# Reading a minibinder's interface with lymphocyte antigen 96

An arginine stands out at this site on bovine lymphocyte antigen 96, offering a charged tip and a long stem beside a stretch of hydrophobic side chains. Facing it is a 63-residue minibinder that makes contact through two helices and a short strand.

Target sequence: EPREKMWICNSSDASLWYNYCDDMKFPISVKVEPCVTIKGTKGKLHLYYIARRDIQKLYLNLHISIKSMTLPMRKEVICREYGGDYSFCGALKGETVNTTIPFSFQGIRFSPGQYHCVVEAISGNSEEMLFCLNFTIIHYSSLN

Starting binder: MTRDEKLLDYLEQLRRFFARKLEELREEGEEGLIPAKEREYQSMLDAAAMIYPILFGVDFRLP

The predicted pose of the binder on its target:
């Protein structure tokens, strides 16, 4: 079965997309504007998601893989019970999360190649996985 | 913990992970591989330093 690519962004230096993890095909939209390049830029990450559960406690497990090596997993707490850095913390089941998160990026300095990150979003209340995305980042060799 | 501190903490975790990998090579008598592996691990560290903030959309300046 062909895996559907959910495109995040494209530039002359890089392509970013994701697939849903097996058995976790709960829709979420992720876009980055402008796309990353070898030059520094400031950008925005756009998230659109209809919450399957209340989002009161939320954390991500990150599994970054480079070539064939999987780096140590990193847990990132996103929403705490009484707050968080993001406006979607506290969203209720059925509520639309449609948010924009600013970021700053100093430019691509890693080698051309293919990079992967699996992001598992987990409710800290129920320990239920809310979504799981398999991100792919391609850095192209730039020849003038 | 600030977003900058979270990134630096992760990079320190990775440095320890790579240091352990290099020590395993020494223990196995494969010291000849170390210079190439050091360069490879540094490239991976640089990539992680750039990928981690992108995935979280944090307003963060990379080292």
């Amino acid at each position: 079965e062909p895996r559907e690519k959910m495109w995040i962004c494209n530039s002359s230096d890089a392509s970013l997309w994701y697939n849903y993890c097996d058995d976790m095909k709960f829709p979420i939209s992720v876009k980055v504007e402008p796309c990353v390049t070898i030059k520094g830029t400031k950008g925005k990450l756009h998230l659109y998601y209809i919450a399957r559960r209340d989002i009161q406690k939320l954390y991500l497990n990150l599994h970054i893989s480079i070539k064939s090596m999987t780096l140590p997993m990193r847990k990132e707490v996103i929403c705490r019970e009484y707050g968080g850095d993001y406006s979607f913390c506290g969203a209720l089941k059925g509520e639309t999360v449609n948010t924009t998160i600013p970021f700053s990026f100093q430019g691509i300095r890693f080698s051309p190649g293919q990079y992967h990150c699996v992001v598992e979003a987990i409710s800290g209340n129920s320990e239920e996985m809310l979504f799981c995305l398999n991100f792919t980042i391609i850095h192209y060799s730039s020849l003038n | 913990m600030t977003r900058d501190e979270k990134l630096l903490d992760y990079l320190e975790q990775l440095r320890r992970f790579f240091a352990r990998k290099l020590e395993e090579l020494r223990e196995e008598g494969e010291e000849g591989l170390i210079p190439a592996k050091e360069r490879e691990y540094q490239s991976m560290l640089d990539a992680a330093a750039m990928i981690y903030p992108i995935l979280f959309g944090v307003d963060f300046r990379l080292p």

All structures and binding effects here are computed rather than measured, and may be mistaken. Each variant is compared with the parent sequence, the best design up to that point.

## Variant 1

Binder Ile54 touches target Val36 and Phe105, Leu55 touches target Cys117 and Phe135, and Asp59 meets target Ser104. What does Ile54Val/Leu55Ile/Asp59Ser do?

The modelled interface improves, and this becomes the parent sequence. Val54 now meets target Phe103, and Ile55 target Val119, while Ser59 only grazes Ser104. The reshaped hydrophobic pair may fit better, though no change is isolated.

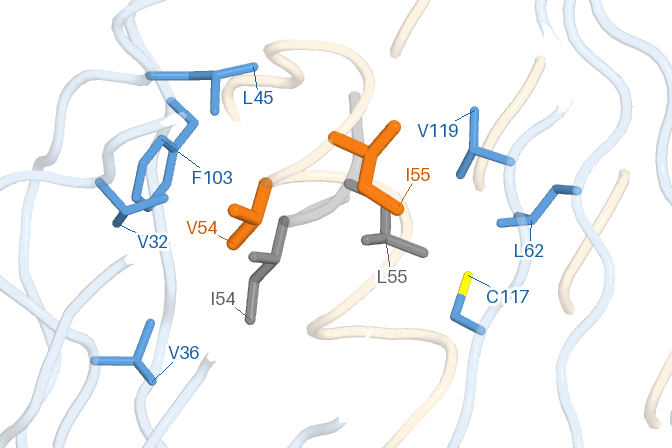
Ile54Val/Leu55Ile, with old side chains gray, new ones orange and target residues, including Phe103 and Val119, blue. Only one of the repeated predictions is pictured each time, with dashes for its possible hydrogen bonds; some don't hold up in repeat predictions, and the text doesn't count them.

## Variant 2

What about Lys6His/Leu14Tyr/Phe56Leu? Binder Lys6 contacts target Arg74 and Glu76, Leu14 target Leu71 and Pro72, and Phe56 target Leu60, Glu76, Ile78 and Tyr86.

Predicted binding is greatly reduced. His6 and Tyr14 form hydrogen bonds, but Leu56 loses Ile78 and Tyr86, and binder Asp9 loses its salt bridge to Arg74. Either loss could contribute.

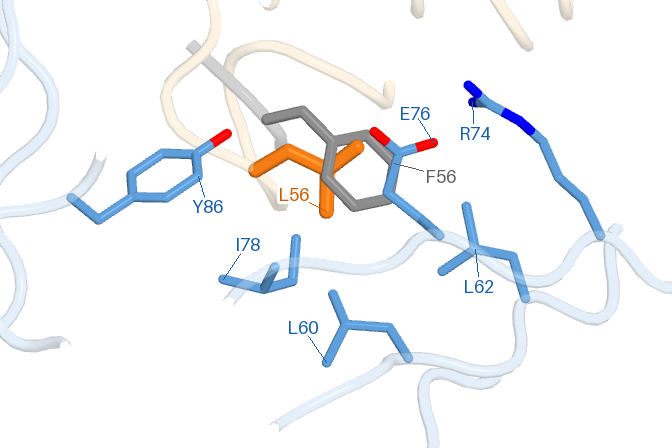
Phe56Leu among target Leu60, Glu76, Ile78 and Tyr86.

## Variant 3

Binder Arg3 contacts target Asp85 and Tyr86, while Pro53 brushes target Ser104 and Val58 pairs with its backbone. How does Arg3Lys/Pro53Ala/Val58Ala fare?

It is predicted to bind far better and is carried forward. Lys3 keeps Tyr86, and binder Phe60 gains a backbone hydrogen bond with Ser104. Removing a helical proline may help the strand settle, though the three changes share the credit.

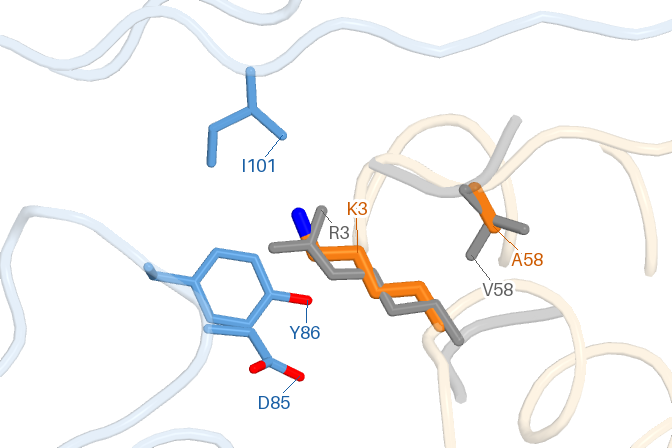
Arg3Lys/Val58Ala with target Asp85, Tyr86 and Ile101.

## Variant 4

What follows from Lys3Arg/Gln13Asp/Ala53Thr, where binder Lys3 touches target Tyr86, Gln13 hydrogen-bonds to target Arg74, and Ala53 makes little contact?

Predicted binding is essentially unchanged. Asp13 forms a salt bridge with Arg74 and Thr53 reaches target Phe105, perhaps offsetting two lost hydrogen bonds to target Ser104.

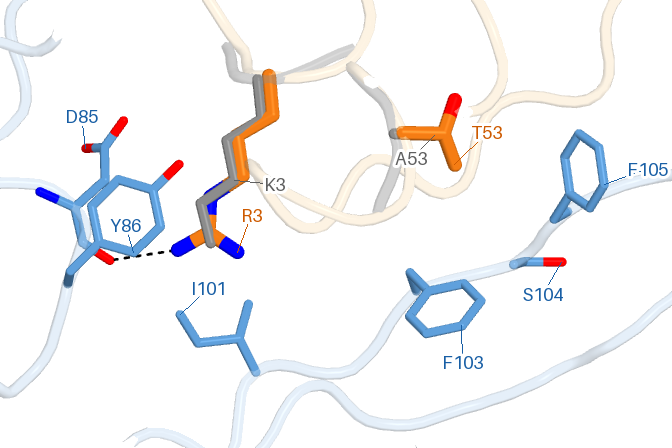
Lys3Arg/Ala53Thr with target Asp85, Tyr86 and Phe105.

## Variant 5

Binder Ala53 skims target Phe103 and Ser104, and Phe60 pairs with the target backbone at Ser104 and Gln106. Does Ala53Ser/Phe60Tyr matter?

The modelled interface holds level. Ser53 remains peripheral, and Tyr60 keeps the Ser104 bond, though not the one to Gln106.

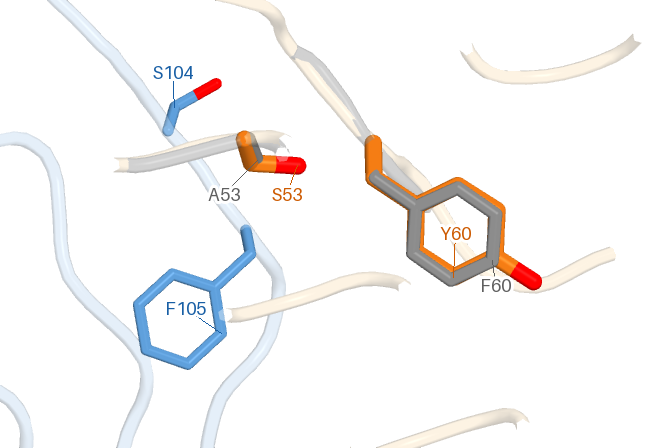
Ala53Ser/Phe60Tyr beside target Ser104 and Phe105.

## Variant 6

Binder Tyr10 lies against target Leu62, Ile64 and Arg74, whereas Lys21 has no steady partner and Ile55 only light contacts. What would you expect of Tyr10Met/Lys21Ile/Ile55Thr?

The variant is predicted to bind worse. Met10 retains only Arg74, and Ile21 and Thr55 hardly reach the target. Lost hydrophobic packing is a plausible cause.

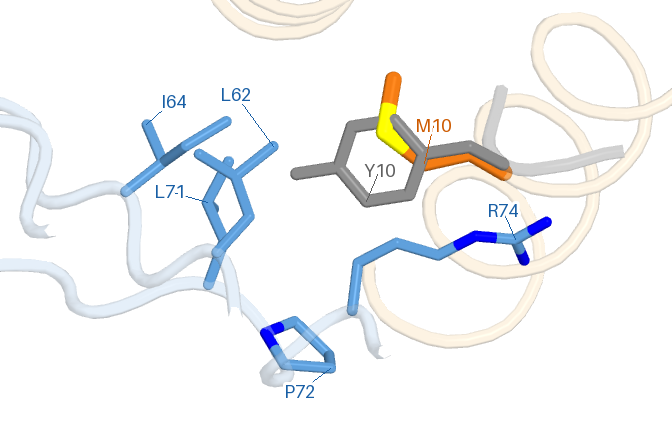
Tyr10Met with target Leu62, Ile64 and Arg74.

## Variant 7

And Ile55Trp/Ala58Asn? Binder Ile55 sits loosely near target Leu45 and Val119, and Ala58 pairs with target Ser104.

This is expected to reduce affinity slightly. Asn58 keeps the pairing and Trp55 reaches target Leu45, Leu47, Val119, Leu133 and Phe135, but binder Tyr10 loses target Leu62 and Ile64. The bulky ring may gain its contacts at the first helix's expense.

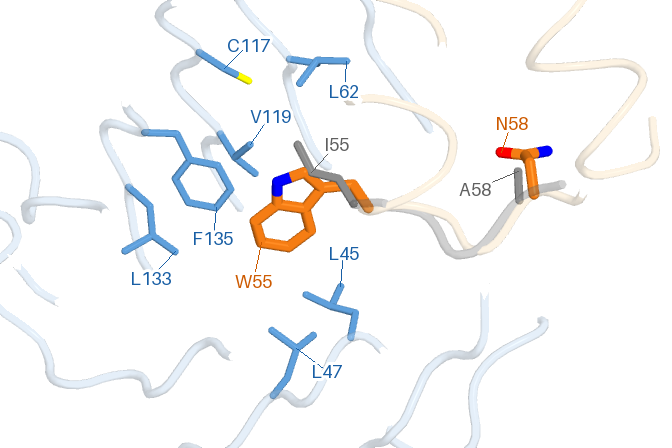
Ile55Trp/Ala58Asn with target Leu45, Leu47, Leu133 and Phe135.

## Variant 8

Binder Tyr41 rests on target Met69, and Asp46 on target Arg109 and Phe110. Where does Tyr41His/Asp46Leu lead?

Predicted binding stays about the same. His41 scarcely reaches Met69, while Leu46 meets target Ile108 and Phe110, possibly an even trade.

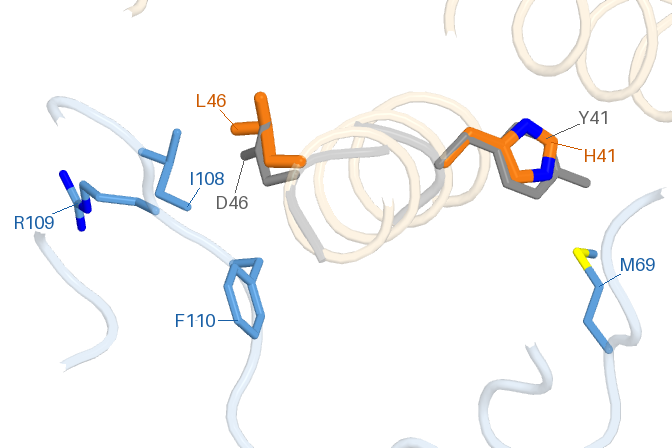
Tyr41His/Asp46Leu with target Met69, Ile108 and Phe110.

## Variant 9

What happens with Phe60Tyr/Arg61Lys, given that binder Phe60 pairs with target Ser104 and Gln106, and Arg61 merely brushes Gln106?

The modelled interface improves slightly, and both changes are kept. Tyr60 preserves the backbone bonds, and Lys61 settles against Gln106, which may explain the gain.

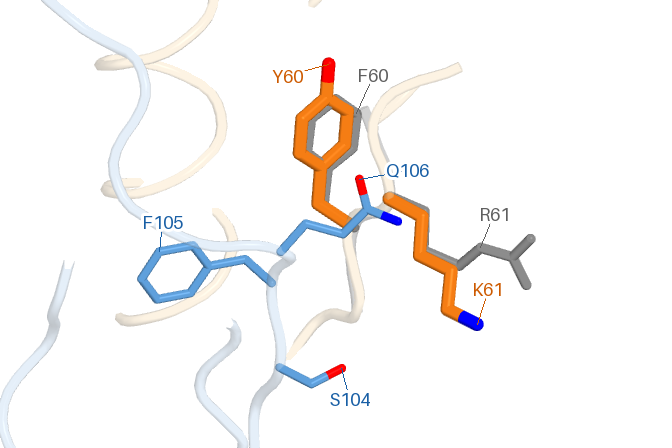
Phe60Tyr/Arg61Lys along target Ser104, Phe105 and Gln106.

## Variant 10

Binder Gln13 hydrogen-bonds to target Arg74, and Ala53 grazes target Phe103. Does Gln13Asp/Ala53Ser shift the balance?

Expected affinity hardly moves. Asp13 makes a salt bridge with Arg74, but the binder strand loses two hydrogen bonds, perhaps cancelling any benefit.

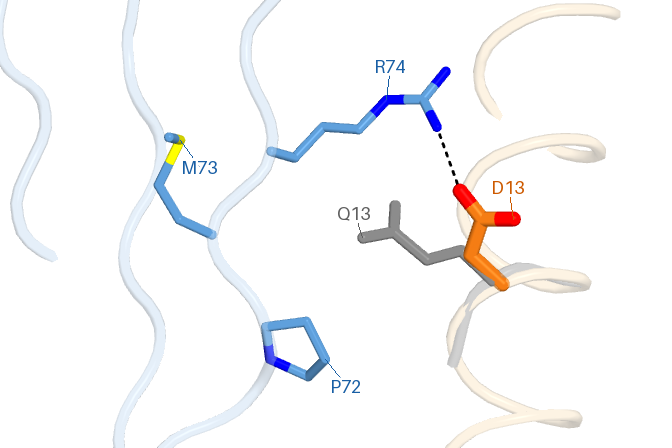
Gln13Asp beside target Pro72, Met73 and Arg74.

## Variant 11

What of Gln13Glu/Ala53Ser/Ser59Asp, which alters those same binder positions plus Ser59, a hydrogen-bond partner of target Ser104?

Again, predicted binding is about unchanged. Glu13 bridges to target Arg74 and Asp59 bonds to Ser104, while some first-helix packing disappears. The charge pair may barely repay the cost of shedding water.

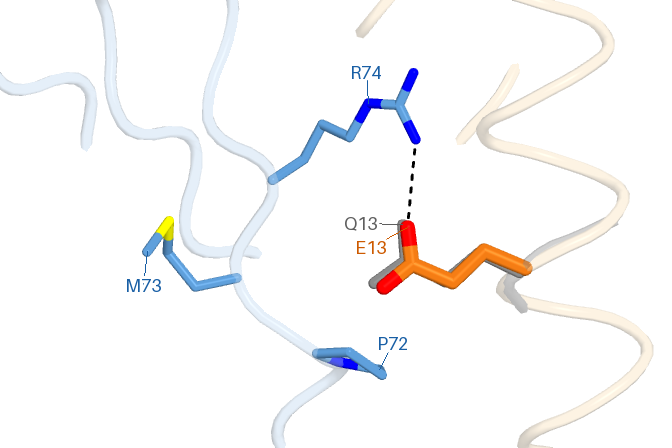
Gln13Glu near target Pro72, Met73 and Arg74.

## Variant 12

Binder Met44 touches target Ile66 and Met69, and binder Leu62 contacts target Gln106 and Arg109. How does Met44His/Leu62Lys compare?

It is expected to enhance affinity slightly and becomes the parent sequence. His44 keeps Ile66, while Lys62 pairs with Gln106's backbone and lies against target Gly107 and Ile108. Binder Asp46 also gains a bond to Arg109's backbone, suggesting a closer fit along this loop.

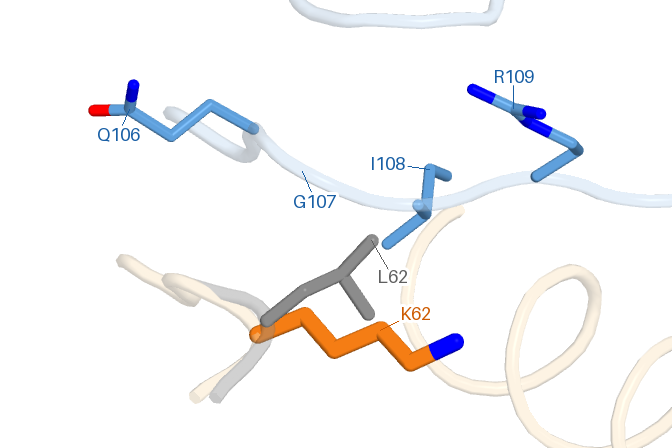
Leu62Lys with target Gln106, Gly107, Ile108 and Arg109.

## Variant 13

What does Phe18Tyr/Tyr52Arg bring, when binder Phe18 touches target Leu71 and Tyr52 hydrogen-bonds to target Glu76?

The modelled interface deteriorates. Tyr18 moves to target Met69, and Arg52 forms a salt bridge with Glu76 but sits near target Arg74. Repulsion may contribute, as may binder Tyr10's loss of target Leu62 and Ile64.

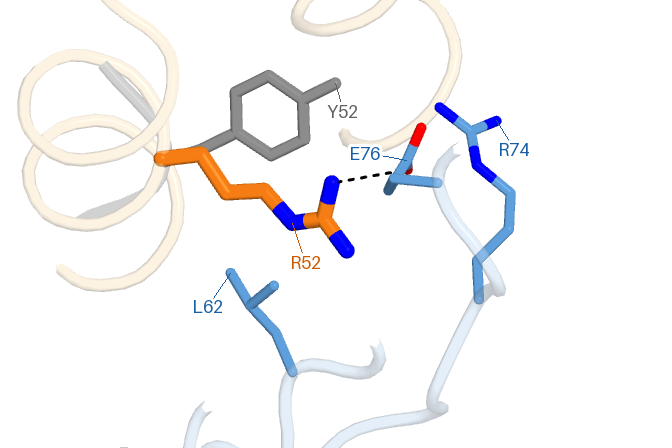
Tyr52Arg with target Leu62, Arg74 and Glu76.

## Variant 14

Binder Phe17 touches target Pro72, Phe56 nestles among target Leu60, Leu62 and Ile78, and Gly57 skims target Phe103. What comes of Phe17Ile/Phe56Asn/Gly57Met?

It is predicted to bind far worse, and the binder shifts position. Ile17 keeps Pro72 and Met57 meets Phe103, but small, polar Asn56 abandons the hydrophobic cluster, probably the main loss.

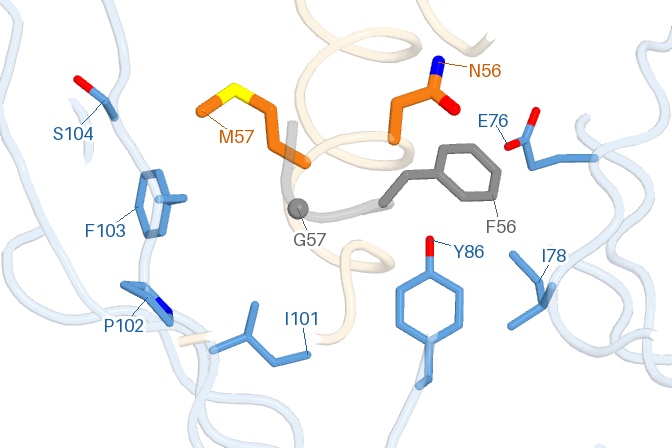
Phe56Asn/Gly57Met with target Ile78, Tyr86 and Phe103.

## Variant 15

How about Asp46Met/Val54Pro/Tyr60Leu? Binder Asp46 bonds to target Arg109's backbone, Val54 touches target Phe103 and Phe105, and Tyr60 pairs with target Ser104 and Gln106.

Predicted binding is reduced. Met46 and Leu60 reach Phe105, but the Arg109 and Gln106 bonds vanish. Pro54 keeps only Phe103 and may strain the helix.

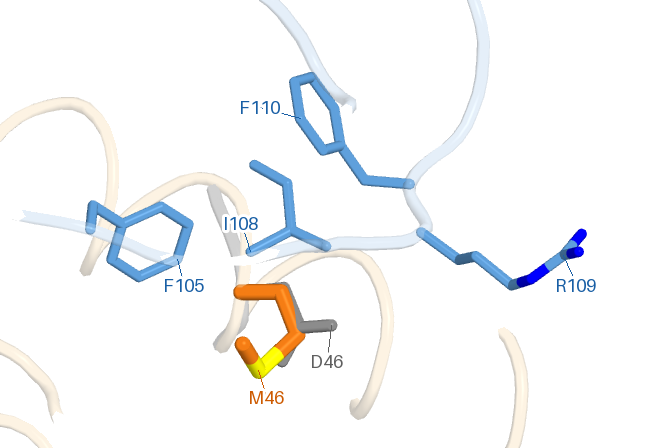
Asp46Met among target Phe105, Ile108, Arg109 and Phe110.

## Variant 16

Binder Ala53 lightly touches target Ser104, and Ala58 pairs with its backbone. Will Ala53Ser/Ala58Val make a difference?

Modelled binding remains much the same. Ser53 stays marginal and Val58 keeps the bond, presumably because it involves only backbone atoms.

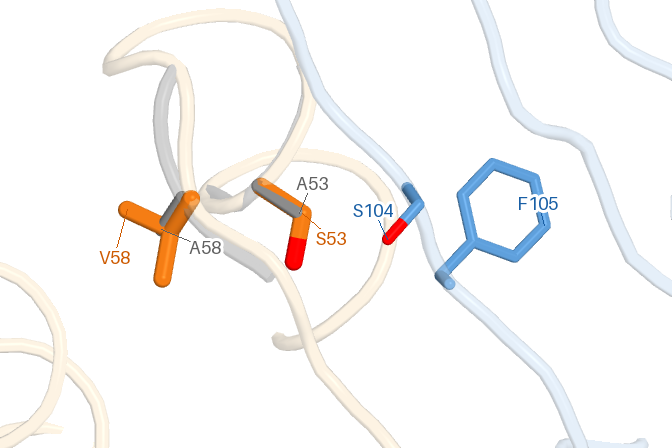
Ala53Ser/Ala58Val beside target Ser104 and Phe105.

## Variant 17

With binder Lys3 against target Tyr86 and Tyr60 against target Ile108, what does Lys3His/Tyr60Phe do?

The pair is expected to reduce affinity. His3 hydrogen-bonds to target Asp85 and Tyr86, yet neither Phe60 nor binder Asp46 holds Ile108. A looser fit there is possible, though the two changes cannot be separated.

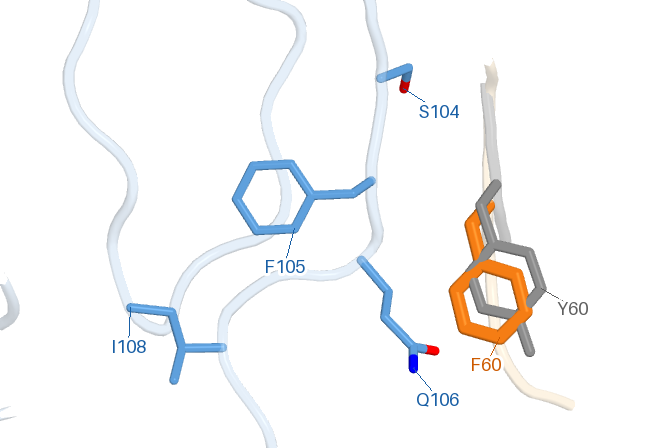
Tyr60Phe with target Ser104, Gln106 and Ile108.

## Variant 18

Binder Ser43 hydrogen-bonds to target Ser111, His44 touches target Ile66, and Ile51 meets target Ile64, Cys117 and Ile137. What results from Ser43Val/His44Met/Ile51Met?

The modelled interface deteriorates. Met44 regains target Met69, Met51 trades Cys117 for target Tyr115, and Val43 lacks the hydroxyl that held Ser111, a likely cost.

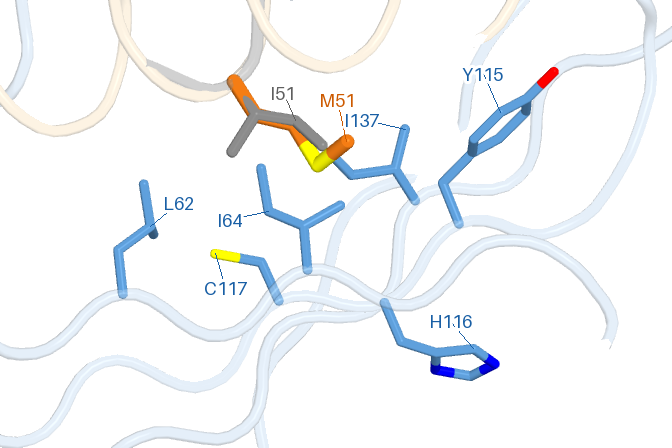
Ile51Met among target Ile64, Tyr115, Cys117 and Ile137.

## What this target wants

The best design is variant 12, which also carries the changes of variants 1, 3 and 9 and is predicted to bind far better than the start.

Final binder: MTKDEKLLDYLEQLRRFFARKLEELREEGEEGLIPAKEREYQSHLDAAAMIYAVIFGASYKKP

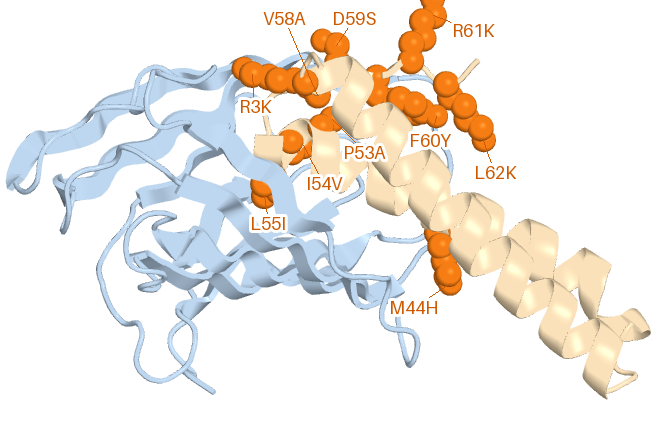
The final complex, with the target pale blue, the binder pale orange and side chains that differ from the start as orange spheres.

The predictions favor a hydrophobic center, with aromatic binder residues at 56 and 10 against target Leu60, Leu62, Ile64 and Ile78, and branched aliphatic ones at 51, 54 and 55. Around it, they favor binder Ser43 facing target Ser111, Asp46 at target Arg109, and neutral Tyr52 at target Glu76. Binder residues 58 to 62 follow the target backbone at Ser104 and Gln106, ending in Tyr60, Lys61 and Lys62. Binder position 13 tolerates glutamine or an acid, and 53 small residues.

Since changes always came in groups, the cautions are inferences. In the binder, avoid losing the rings at 10 and 56, placing proline at 53 or 54, crowding 55, or giving 52 a positive charge beside target Arg74.